Biochemist: The target is phosphoribosylanthranilate isomerase from Cytophagia: MPIVLEEIMMLKTRVKVSAIDNLSDARYCAGMGVDWLGFALHNMPLDKYKEIRNWLSGVEVVAELSGVSADQMKEIVQNYAPDWIEVDSRAQLPRLLELDIPKMMRVNIDTDNLPALFATAAPYVNYFLLVADSPDSLLGMEAQIETWAAQYPVILGLELPEEDLEEWVEQSSIQGIGLTAGQEDRPGFRDFTDLMSILEKLETE

The starting nanobody, numbered sequentially like the target, is: QLQLVESGGGLVQAGGSMRLSCAASRNADILMMGWHRQAPGKQRELVAKIYRGNGAYADSVKGRFTISRDNTKNTVYLQMNSLKVEDTAVYYCAAELRRGSGSYWGQGTQVTVSS

In silico complex, binder last:
């Protein structure tokens, strides 16, 4: 009587892919064993979202609601029924307690007094998604990031050099990595082909 | 599958102390454990949670409650001091695994604080 256990996973760490906006990318990421798919649901028609959602299994949907008012977040949760919300405002968190939905907080590494932000937001959220405006913001921050990840559940949403990827996954206290599916032509950011390469490196075979 | 078993609830006078325990019934890679409570007619609310030895607390219990974890036993404790009538509730243990989806919940234990 063999039993298939959840710890038989396709990826070496948990992965969140942000900025999903089409079915093809969503299905690819779900098939690779990605844990969370992020959608900017305030910018996506409900019919389009339902069509995409109907083809997904084995993955959780995150409503990426940066810059969205608490009232609009409540409407999105009611109408779209995501599995998670991702927010970027500490001040909104008390108003969101009534939603009874798991939360990620998007936090920029350059935020003033970041230790206080972690400490005061921790009771409200399940994960912190640590991001940066520039791919170079990781330079020289490795020890500081580890200090935060040892104390708080951090998903590292910075673009990591591929040669450093396994070291971060195996040697740090981070609880996952964040990638983006976005169609970006920003210098130093990866396109979807690069995301595919990273996911292949993370496969456990 | 993971089961969580709470113990330690009961009746206590205001100003008193009580300690709750929650044990996991299986070996699991538990990322985070915590306590929630639900008073009659109210929504369930976070009381405290612990991640890698670091506790986070709701404002209503800061300074009075302490969460701790024995990693060798997959057991979490909630030490409740200076109890108030407002602390009366069913207290639920919760856990998240490092891999997989969802949260696991215990059946709850009643804490009643009398004046």
């Amino acid at each position: 009587m063999p039993i298939v256990l959840e710890e038989i996973m396709m990826l070496k760490t948990r992965v969140k892919v942000s900025a999903i906006d089409n079915l093809s990318d969503a299905r690819y990421c779900a098939g690779m064993g990605v844990d969370w798919l992020g959608f900017a649901l305030h910018n996506m028609p409900l019919d389009k979202y339902k069509e995409i959602r109907n083809w997904l299994s084995g993955v959780e949907v995150v409503a990426e609601l940066s810059g969205v008012s608490a009232d609009q977040m409540k409407e999105i949760v009611q109408n779209y029924a995501p599995d998670w919300i991702e927010v970027d405002s500490r001040a909104q968190l008390p108003r969101l307690l009534e939603l009874d939905i798991p939360k990620m907080m998007r936090v920029n590494i350059d935020t003033d007094n970041l230790p206080a932000l972690f400490a005061t937001a921790a009771p409200y959220v399940n994960y912190f998604l640590l991001v940066a405006d520039s791919p170079d913001s990781l330079l020289g921050m490795e020890a500081q990031i580890e200090t935060w990840a040892a104390q708080y559940p951090v998903i590292l949403g910075l673009e990591l050099p591929e040669e450093d990827l396994e070291e971060w996954v195996e040697q740090s206290s981070i609880q996952g990595i964040g990638l983006t599916a976005g169609q970006e032509d920003r210098p130093g950011f990866r396109d979807f082909t690069d995301l595919m390469s990273i996911l292949e490196k993370l496969e456990t075979e | 599958q993971l089961q969580l078993v709470e113990s330690g609830g009961g009746l206590v006078q205001a100003g008193g102390s009580m300690r709750l325990s929650c044990a996991a019934s299986r070996n699991a890679d538990i990322l985070m454990m915590g306590w929630h409570r639900q008073a009659p007619g109210k929504q369930r609310e976070l009381v405290a949670k612990i991640y890698r030895g670091n506790g986070a607390y709701a404002d209503s219990v800061k300074g009075r409650f302490t969460i701790s974890r024995d990693n060798t036993k997959n057991t979490v404790y909630l030490q409740m001091n200076s109890l108030k009538v407002e602390d009366t509730a069913v207290y639920y243990c919760a856990a998240e695994l490092r891999r997989g989806s969802g949260s696991y919940w215990g059946q709850g234990t009643q804490v009643t604080v009398s004046s």

All structures and binding effects here are predicted, not measured. What do Y51F and S101G do?

Structural biologist: Computed binding stays about level, so the starting design remains the running best. In CDR2, Phe51 keeps tyrosine's packing against target Gln151, Tyr152, Pro153 and Gln175, but lacks the hydroxyl that bonded to Gln175. In CDR3, Gly101 gains a backbone hydrogen bond to target Glu60.

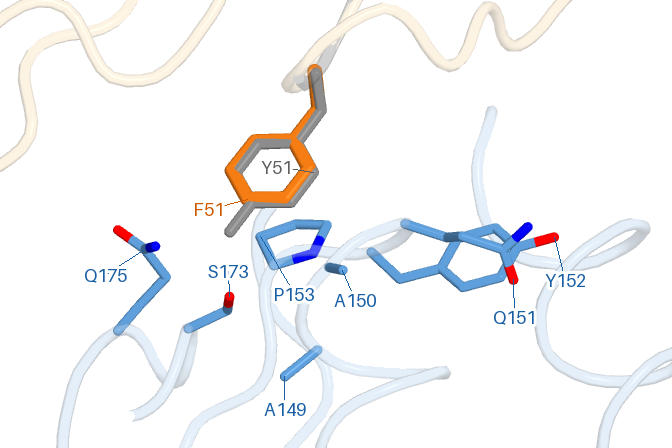
Y51F near target Tyr152 and Gln175, with the old side chain gray, the new orange and target residues blue. These views use one predicted model apiece and draw its polar contacts as dashes; the text counts only contacts that most of the models share.

Biochemist: What about R98H and G100Y in CDR3?

Structural biologist: Computed binding goes up, making this the running best. Arg98 bonded through its backbone to target Arg14; His98 rests against Arg14 and hydrogen-bonds to both it and target Tyr127. Tyr100 grazes target Glu60, where glycine had no lasting contact. Either mutation could be responsible.

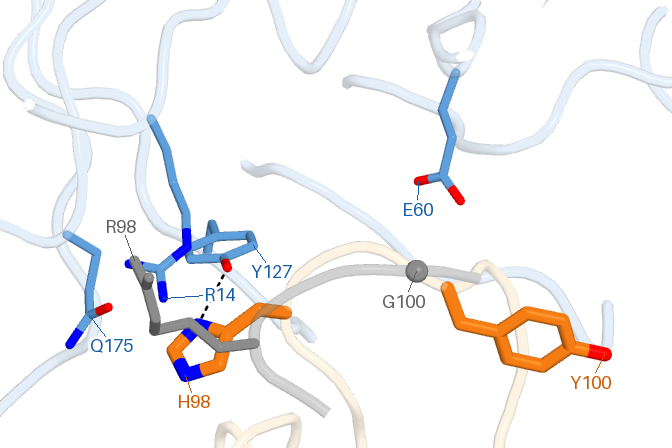
R98H and G100Y near target Arg14, Glu60 and Tyr127.

Biochemist: And K49Y with A56V in CDR2?

Structural biologist: This mutant is predicted to bind far more weakly, with no reliable placement. Lys49 hydrogen-bonded to the target backbone at Ala122, Pro123 and Val125, while Ala56 lay against the first two. Lysine's amine suits backbone carbonyls, a role tyrosine probably cannot fill, and valine may crowd the site.

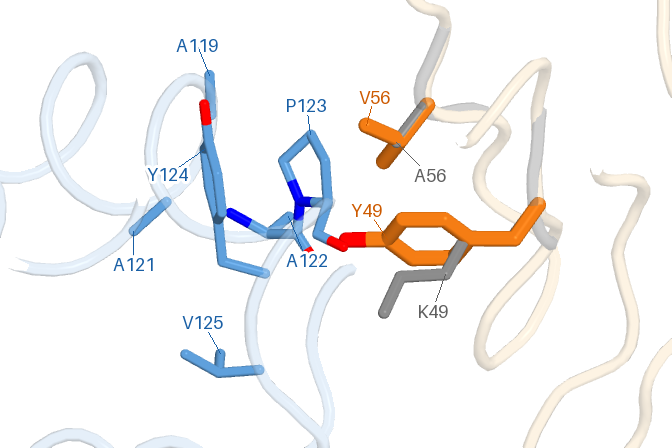
K49Y and A56V near target Ala122, Pro123 and Val125.

Biochemist: How do L31Y and E96Q fare?

Structural biologist: They are computed to be highly unfavorable. CDR1's Leu31 nestled against target Asn126, Tyr127 and Gln175, and CDR3's Glu96 hydrogen-bonded to Asn126. Tyrosine may be too bulky there, but the mutant's geometry is too uncertain to tell.

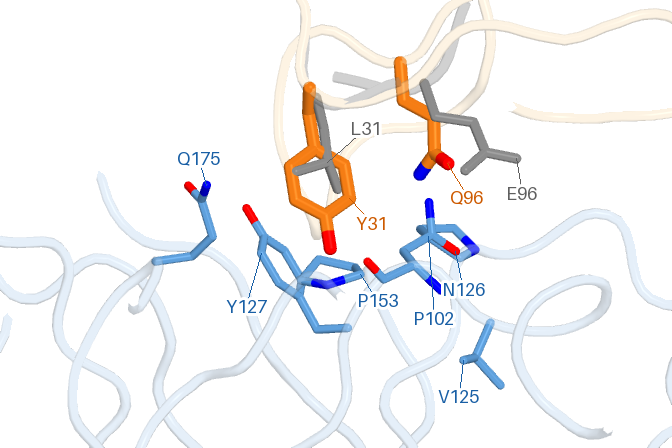
L31Y and E96Q near target Asn126, Tyr127 and Gln175.

Biochemist: What happens with N54T and H98R?

Structural biologist: The mutant is predicted to bind more tightly and becomes the running best, retaining Tyr100. In CDR2, Thr54 keeps asparagine's packing on target Gln151 and bond to its backbone, and also reaches target Tyr152, perhaps through its methyl group. The restored Arg98 trades histidine's side-chain bonds to target Arg14 and Tyr127 for one to Gln175, though it lies near Arg14's like charge. Neither mutation's contribution is isolated.

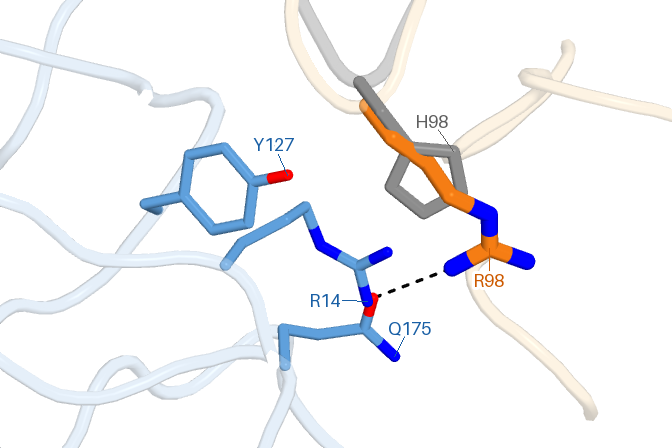
H98R near target Arg14, Tyr127 and Gln175.

Biochemist: And Y51F with Y100S?

Structural biologist: Computed binding hardly moves, and the running best stands. Phe51 again keeps the ring's packing without the bond to target Gln175. Ser100 only brushes target Glu60 and Trp84, whereas tyrosine leaned on Glu60, suggesting that this CDR3 ring is dispensable.

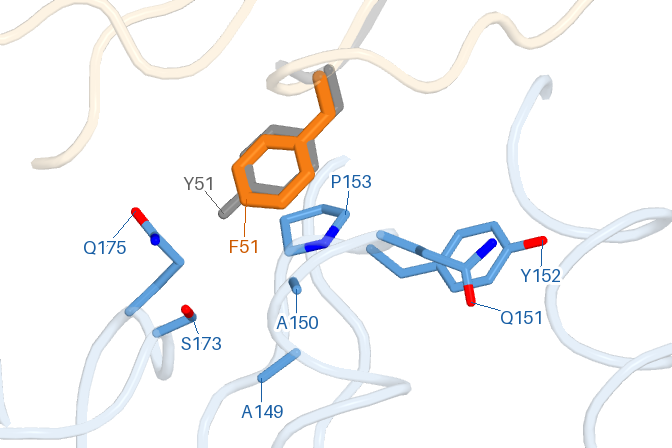
Y51F near target Gln151, Pro153 and Gln175.

Biochemist: What of R52S and R99W?

Structural biologist: Computed binding goes down sharply. CDR2's Arg52 hydrogen-bonded to target Ser173, but the shorter serine finds no stable partner. CDR3's Arg99 made a salt bridge with target Asp35 and bonds to Trp36 and Gly58; uncharged tryptophan merely skims target Arg14, and the nanobody shifts.

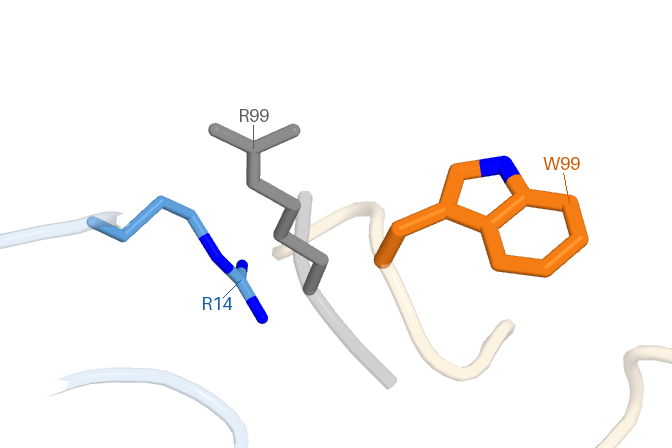
R99W near target Arg14.

Biochemist: How about E96L and S101D?

Structural biologist: That pair is far inferior by the score. Leu96 touches target Asn126 without glutamate's hydrogen bond. Ser101 bonded to target Glu60 and fitted against Asp83, Trp84 and Pro102; aspartate loses all this, plausibly repelled by the acidic residues. Binder Arg99 also loses its salt bridge.

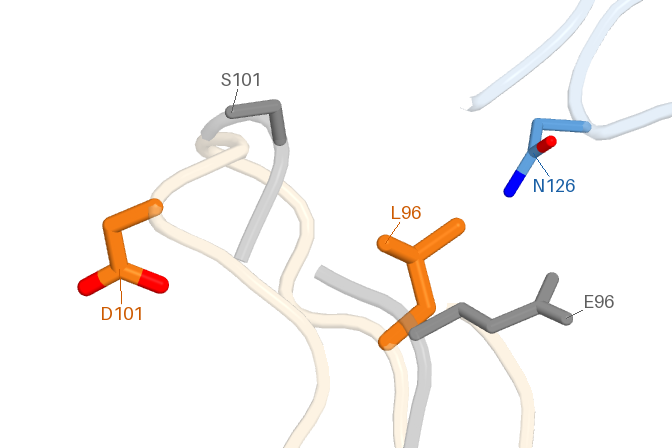
E96L and S101D with target Asn126.

Biochemist: And Y57K with R98F?

Structural biologist: Predicted binding is much weaker, and no dependable structure emerges. CDR2's Tyr57 only grazed target Pro123, while Arg98 engaged target Arg14, Tyr127 and Gln175. Phenylalanine cannot supply the side-chain bond to Gln175, although losing Tyr57 could matter too.

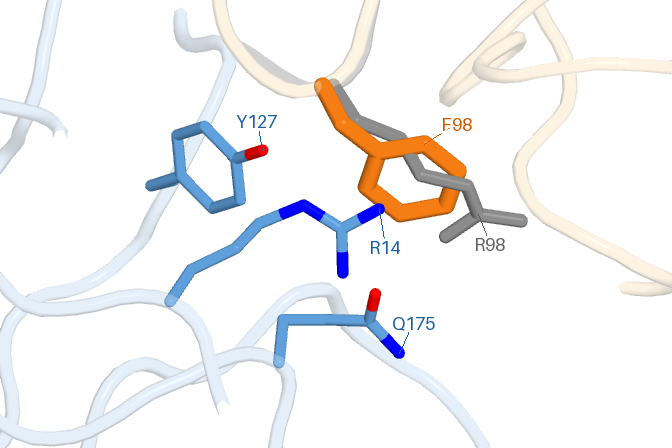
R98F near target Arg14, Tyr127 and Gln175.

Biochemist: What do M32Y and Y51F give?

Structural biologist: They are computed to be strongly unfavorable. CDR1's Met32 rested on target Asn126, which tyrosine scarcely reaches. The nanobody docks differently, with Phe51 against target Ala122, Pro123 and Tyr152. Since Y51F is tolerated in other pairs, the bulky, rigid Tyr32 is the likelier cause.

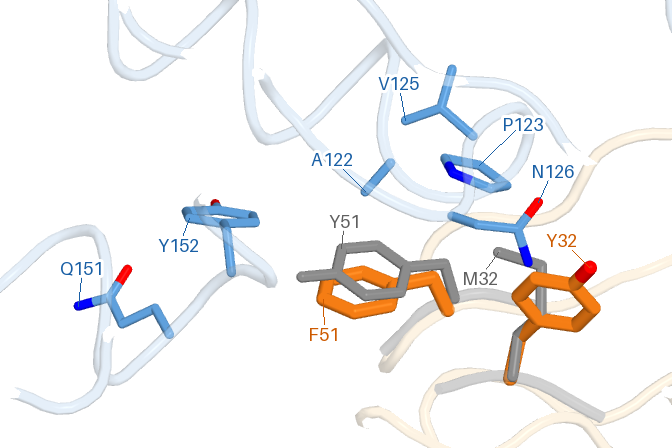
M32Y and Y51F near target Pro123, Asn126 and Tyr152.

Biochemist: And Y51V with T54H?

Structural biologist: Computed binding goes down steeply, leaving the docking uncertain. Binder Tyr51 and Thr54 both lay against target Gln151 and Tyr152. Valine probably covers less of that surface than a ring, and histidine may not fit threonine's space.

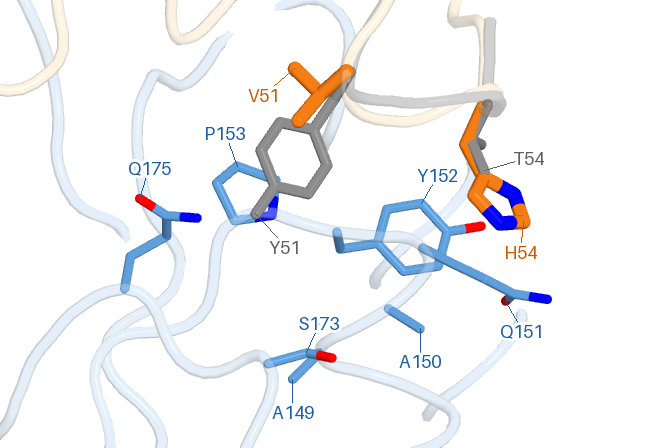
Y51V and T54H near target Gln151, Tyr152 and Pro153.

Biochemist: What about L31G and Y51L?

Structural biologist: By the score, this mutant is greatly inferior, and it cannot be placed reliably. Binder Leu31 and Tyr51 both contacted target Gln175. Removing one side chain and the other's flat ring plausibly strips away that shared packing.

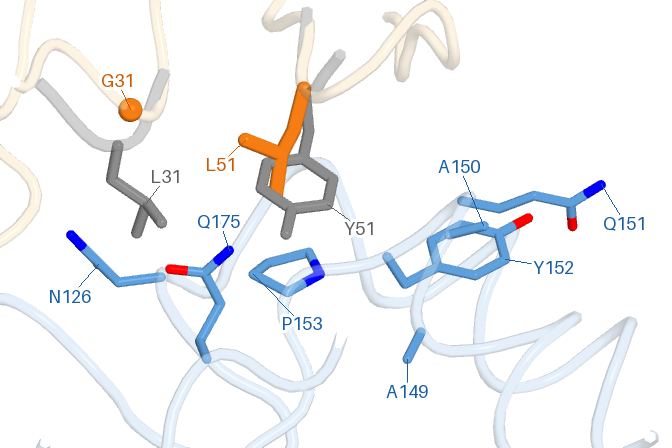
L31G and Y51L near target Asn126, Pro153 and Gln175.

Biochemist: How do R52G and R98P do?

Structural biologist: The mutant is predicted to bind much more weakly. Gly52 loses arginine's bonds to target Ser173. Pro98 makes backbone bonds to target Arg14 and Tyr127 but none to Gln175, and the nanobody shifts. The arginines' polar reach may be what is missing.

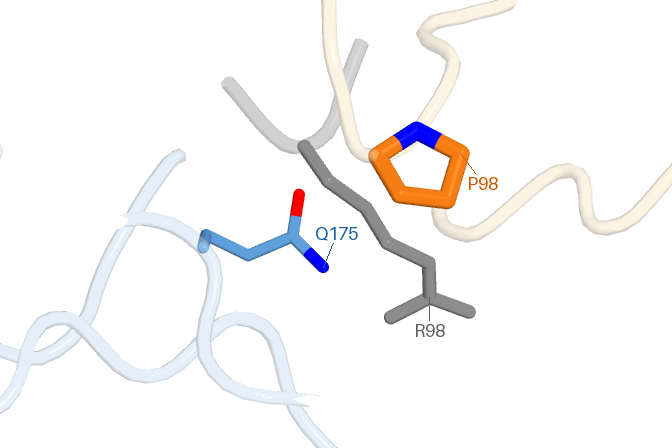
R98P near target Gln175.

Biochemist: And Y51F with E96S?

Structural biologist: This pair is computed to be favorable and becomes the running best. Phe51 preserves the ring's packing without the bond to target Gln175, while Ser96 only brushes target Asn126, glutamate's former bonding partner. The contacts don't explain the gain. Earlier neutral pairs containing Y51F point toward E96S, without isolating it.

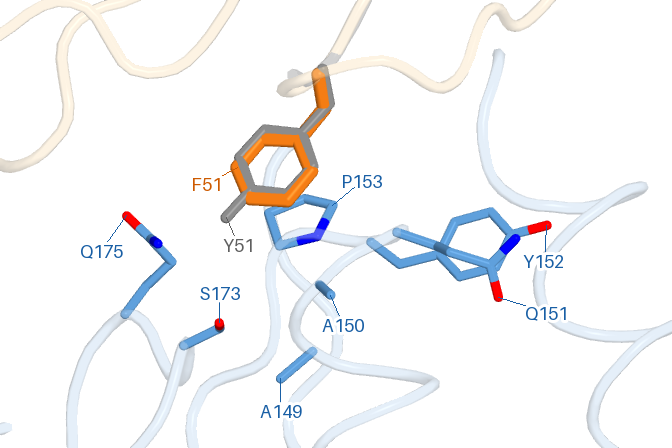
Y51F near target Tyr152, Pro153 and Gln175.

Biochemist: What happens with Y57M and R98S?

Structural biologist: Computed binding goes far down, with no trustworthy arrangement. Serine is probably too short to replace Arg98 against target Arg14 and Gln175. However, Tyr57, lightly touching target Pro123, again changes alongside it, so the cause stays ambiguous.

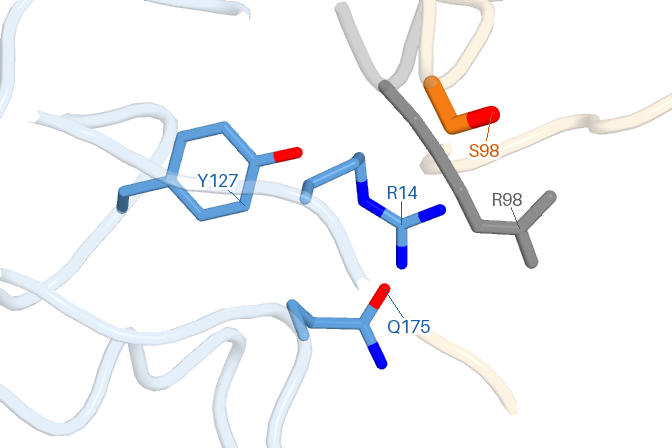
R98S near target Arg14, Tyr127 and Gln175.

Biochemist: And F51R with Y100K?

Structural biologist: They are computed to be very unfavorable, and the new contacts are unresolved. Arginine puts a charge where Phe51 lay on target Tyr152 and Pro153. That seems costlier than losing Tyr100's packing on target Glu60, since serine was tolerated at 100.

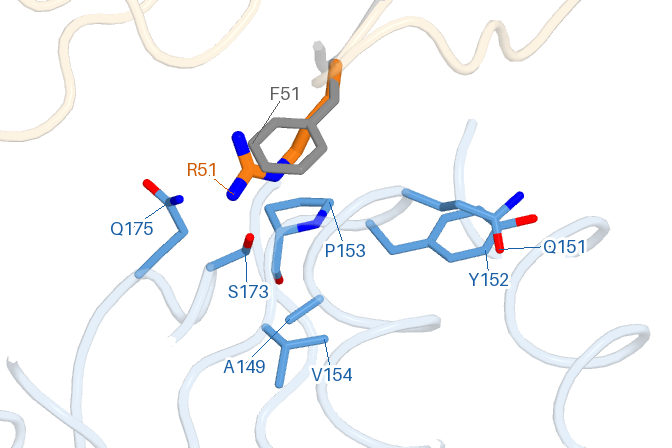
F51R near target Gln151, Tyr152 and Pro153.

Biochemist: What of K49V and Y100R?

Structural biologist: Much weaker binding is predicted, without a convincing placement. Valine cannot reproduce Lys49's bonds to the target backbone around Pro123. Arg100 might in principle attract target Glu60, where tyrosine packed, but any such benefit is insufficient.

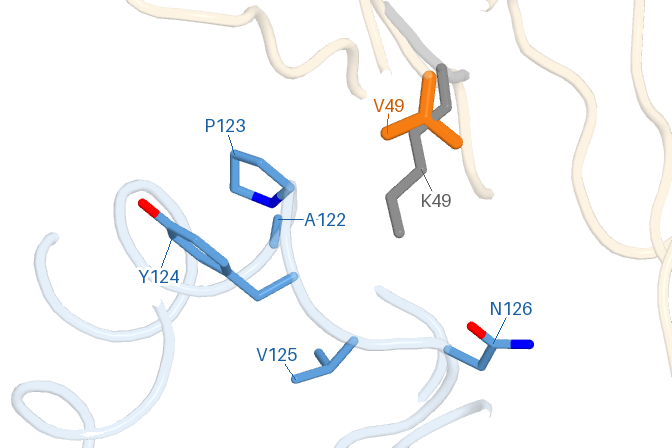
K49V near target Ala122, Pro123 and Val125.

Biochemist: How about F51I and R52L?

Structural biologist: The mutant is far inferior by the score, and its orientation is unclear. Phe51 covered target Gln151 through Pro153, and Arg52 bonded to the backbone of target Ala150. Branched isoleucine may fit poorly in the ring's place, and leucine's side chain cannot donate hydrogen bonds.

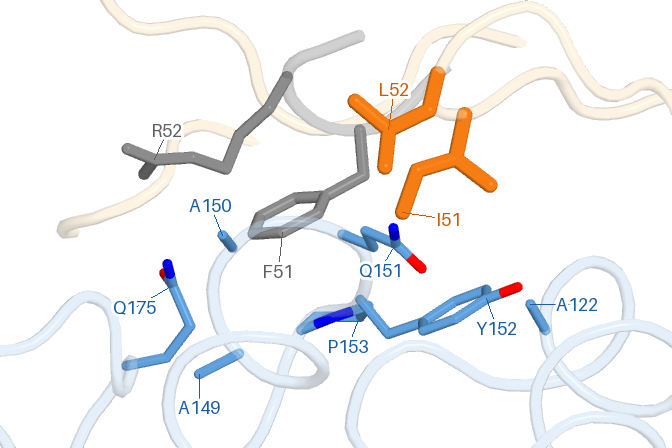
F51I and R52L near target Ala150, Tyr152 and Pro153.

Biochemist: Which design is best overall?

Structural biologist: The one carrying Y51F, N54T, E96S and G100Y, predicted to bind far more tightly than the start, with a confidently modelled interface: QLQLVESGGGLVQAGGSMRLSCAASRNADILMMGWHRQAPGKQRELVAKIFRGTGAYADSVKGRFTISRDNTKNTVYLQMNSLKVEDTAVYYCAASLRRYSGSYWGQGTQVTVSS

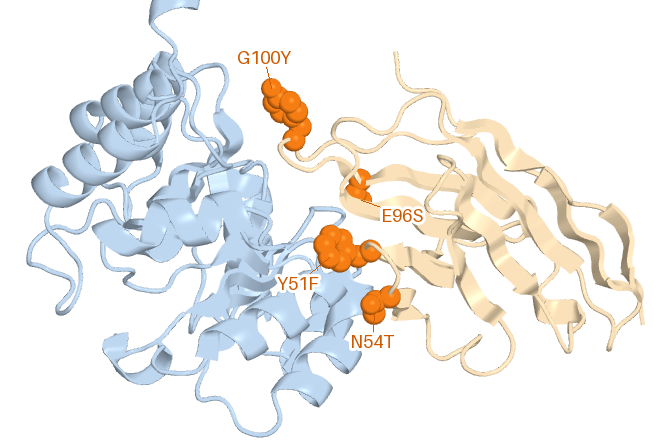
The final complex, with the target pale blue, the binder pale orange and side chains differing from the start as orange spheres.

Biochemist: So what does this target want from a binder?

Structural biologist: The mutations come in pairs, so individual preferences are inferences. The predictions favor an aromatic ring at binder position 51, hydroxyl optional, against target Gln151 through Pro153 and Gln175, supported by compact Thr54. They favor Lys49 and Arg52 as donors to the target backbone, small Ala56 beside target Pro123, and nonaromatic, hydrophobic Leu31 and Met32 near target Asn126.

In CDR3, they favor a hydrogen-bonding arginine or histidine at 98, Arg99 opposite target Asp35, and a small, neutral residue at 101. Serine suits 96, while 100 appears more forgiving. They disfavor aliphatic or charged replacements at 51, tyrosine at 31 or 32, removing the basic side chains at 49, 52 or 99, and placing an acid at 101 beside target Glu60 and Asp83.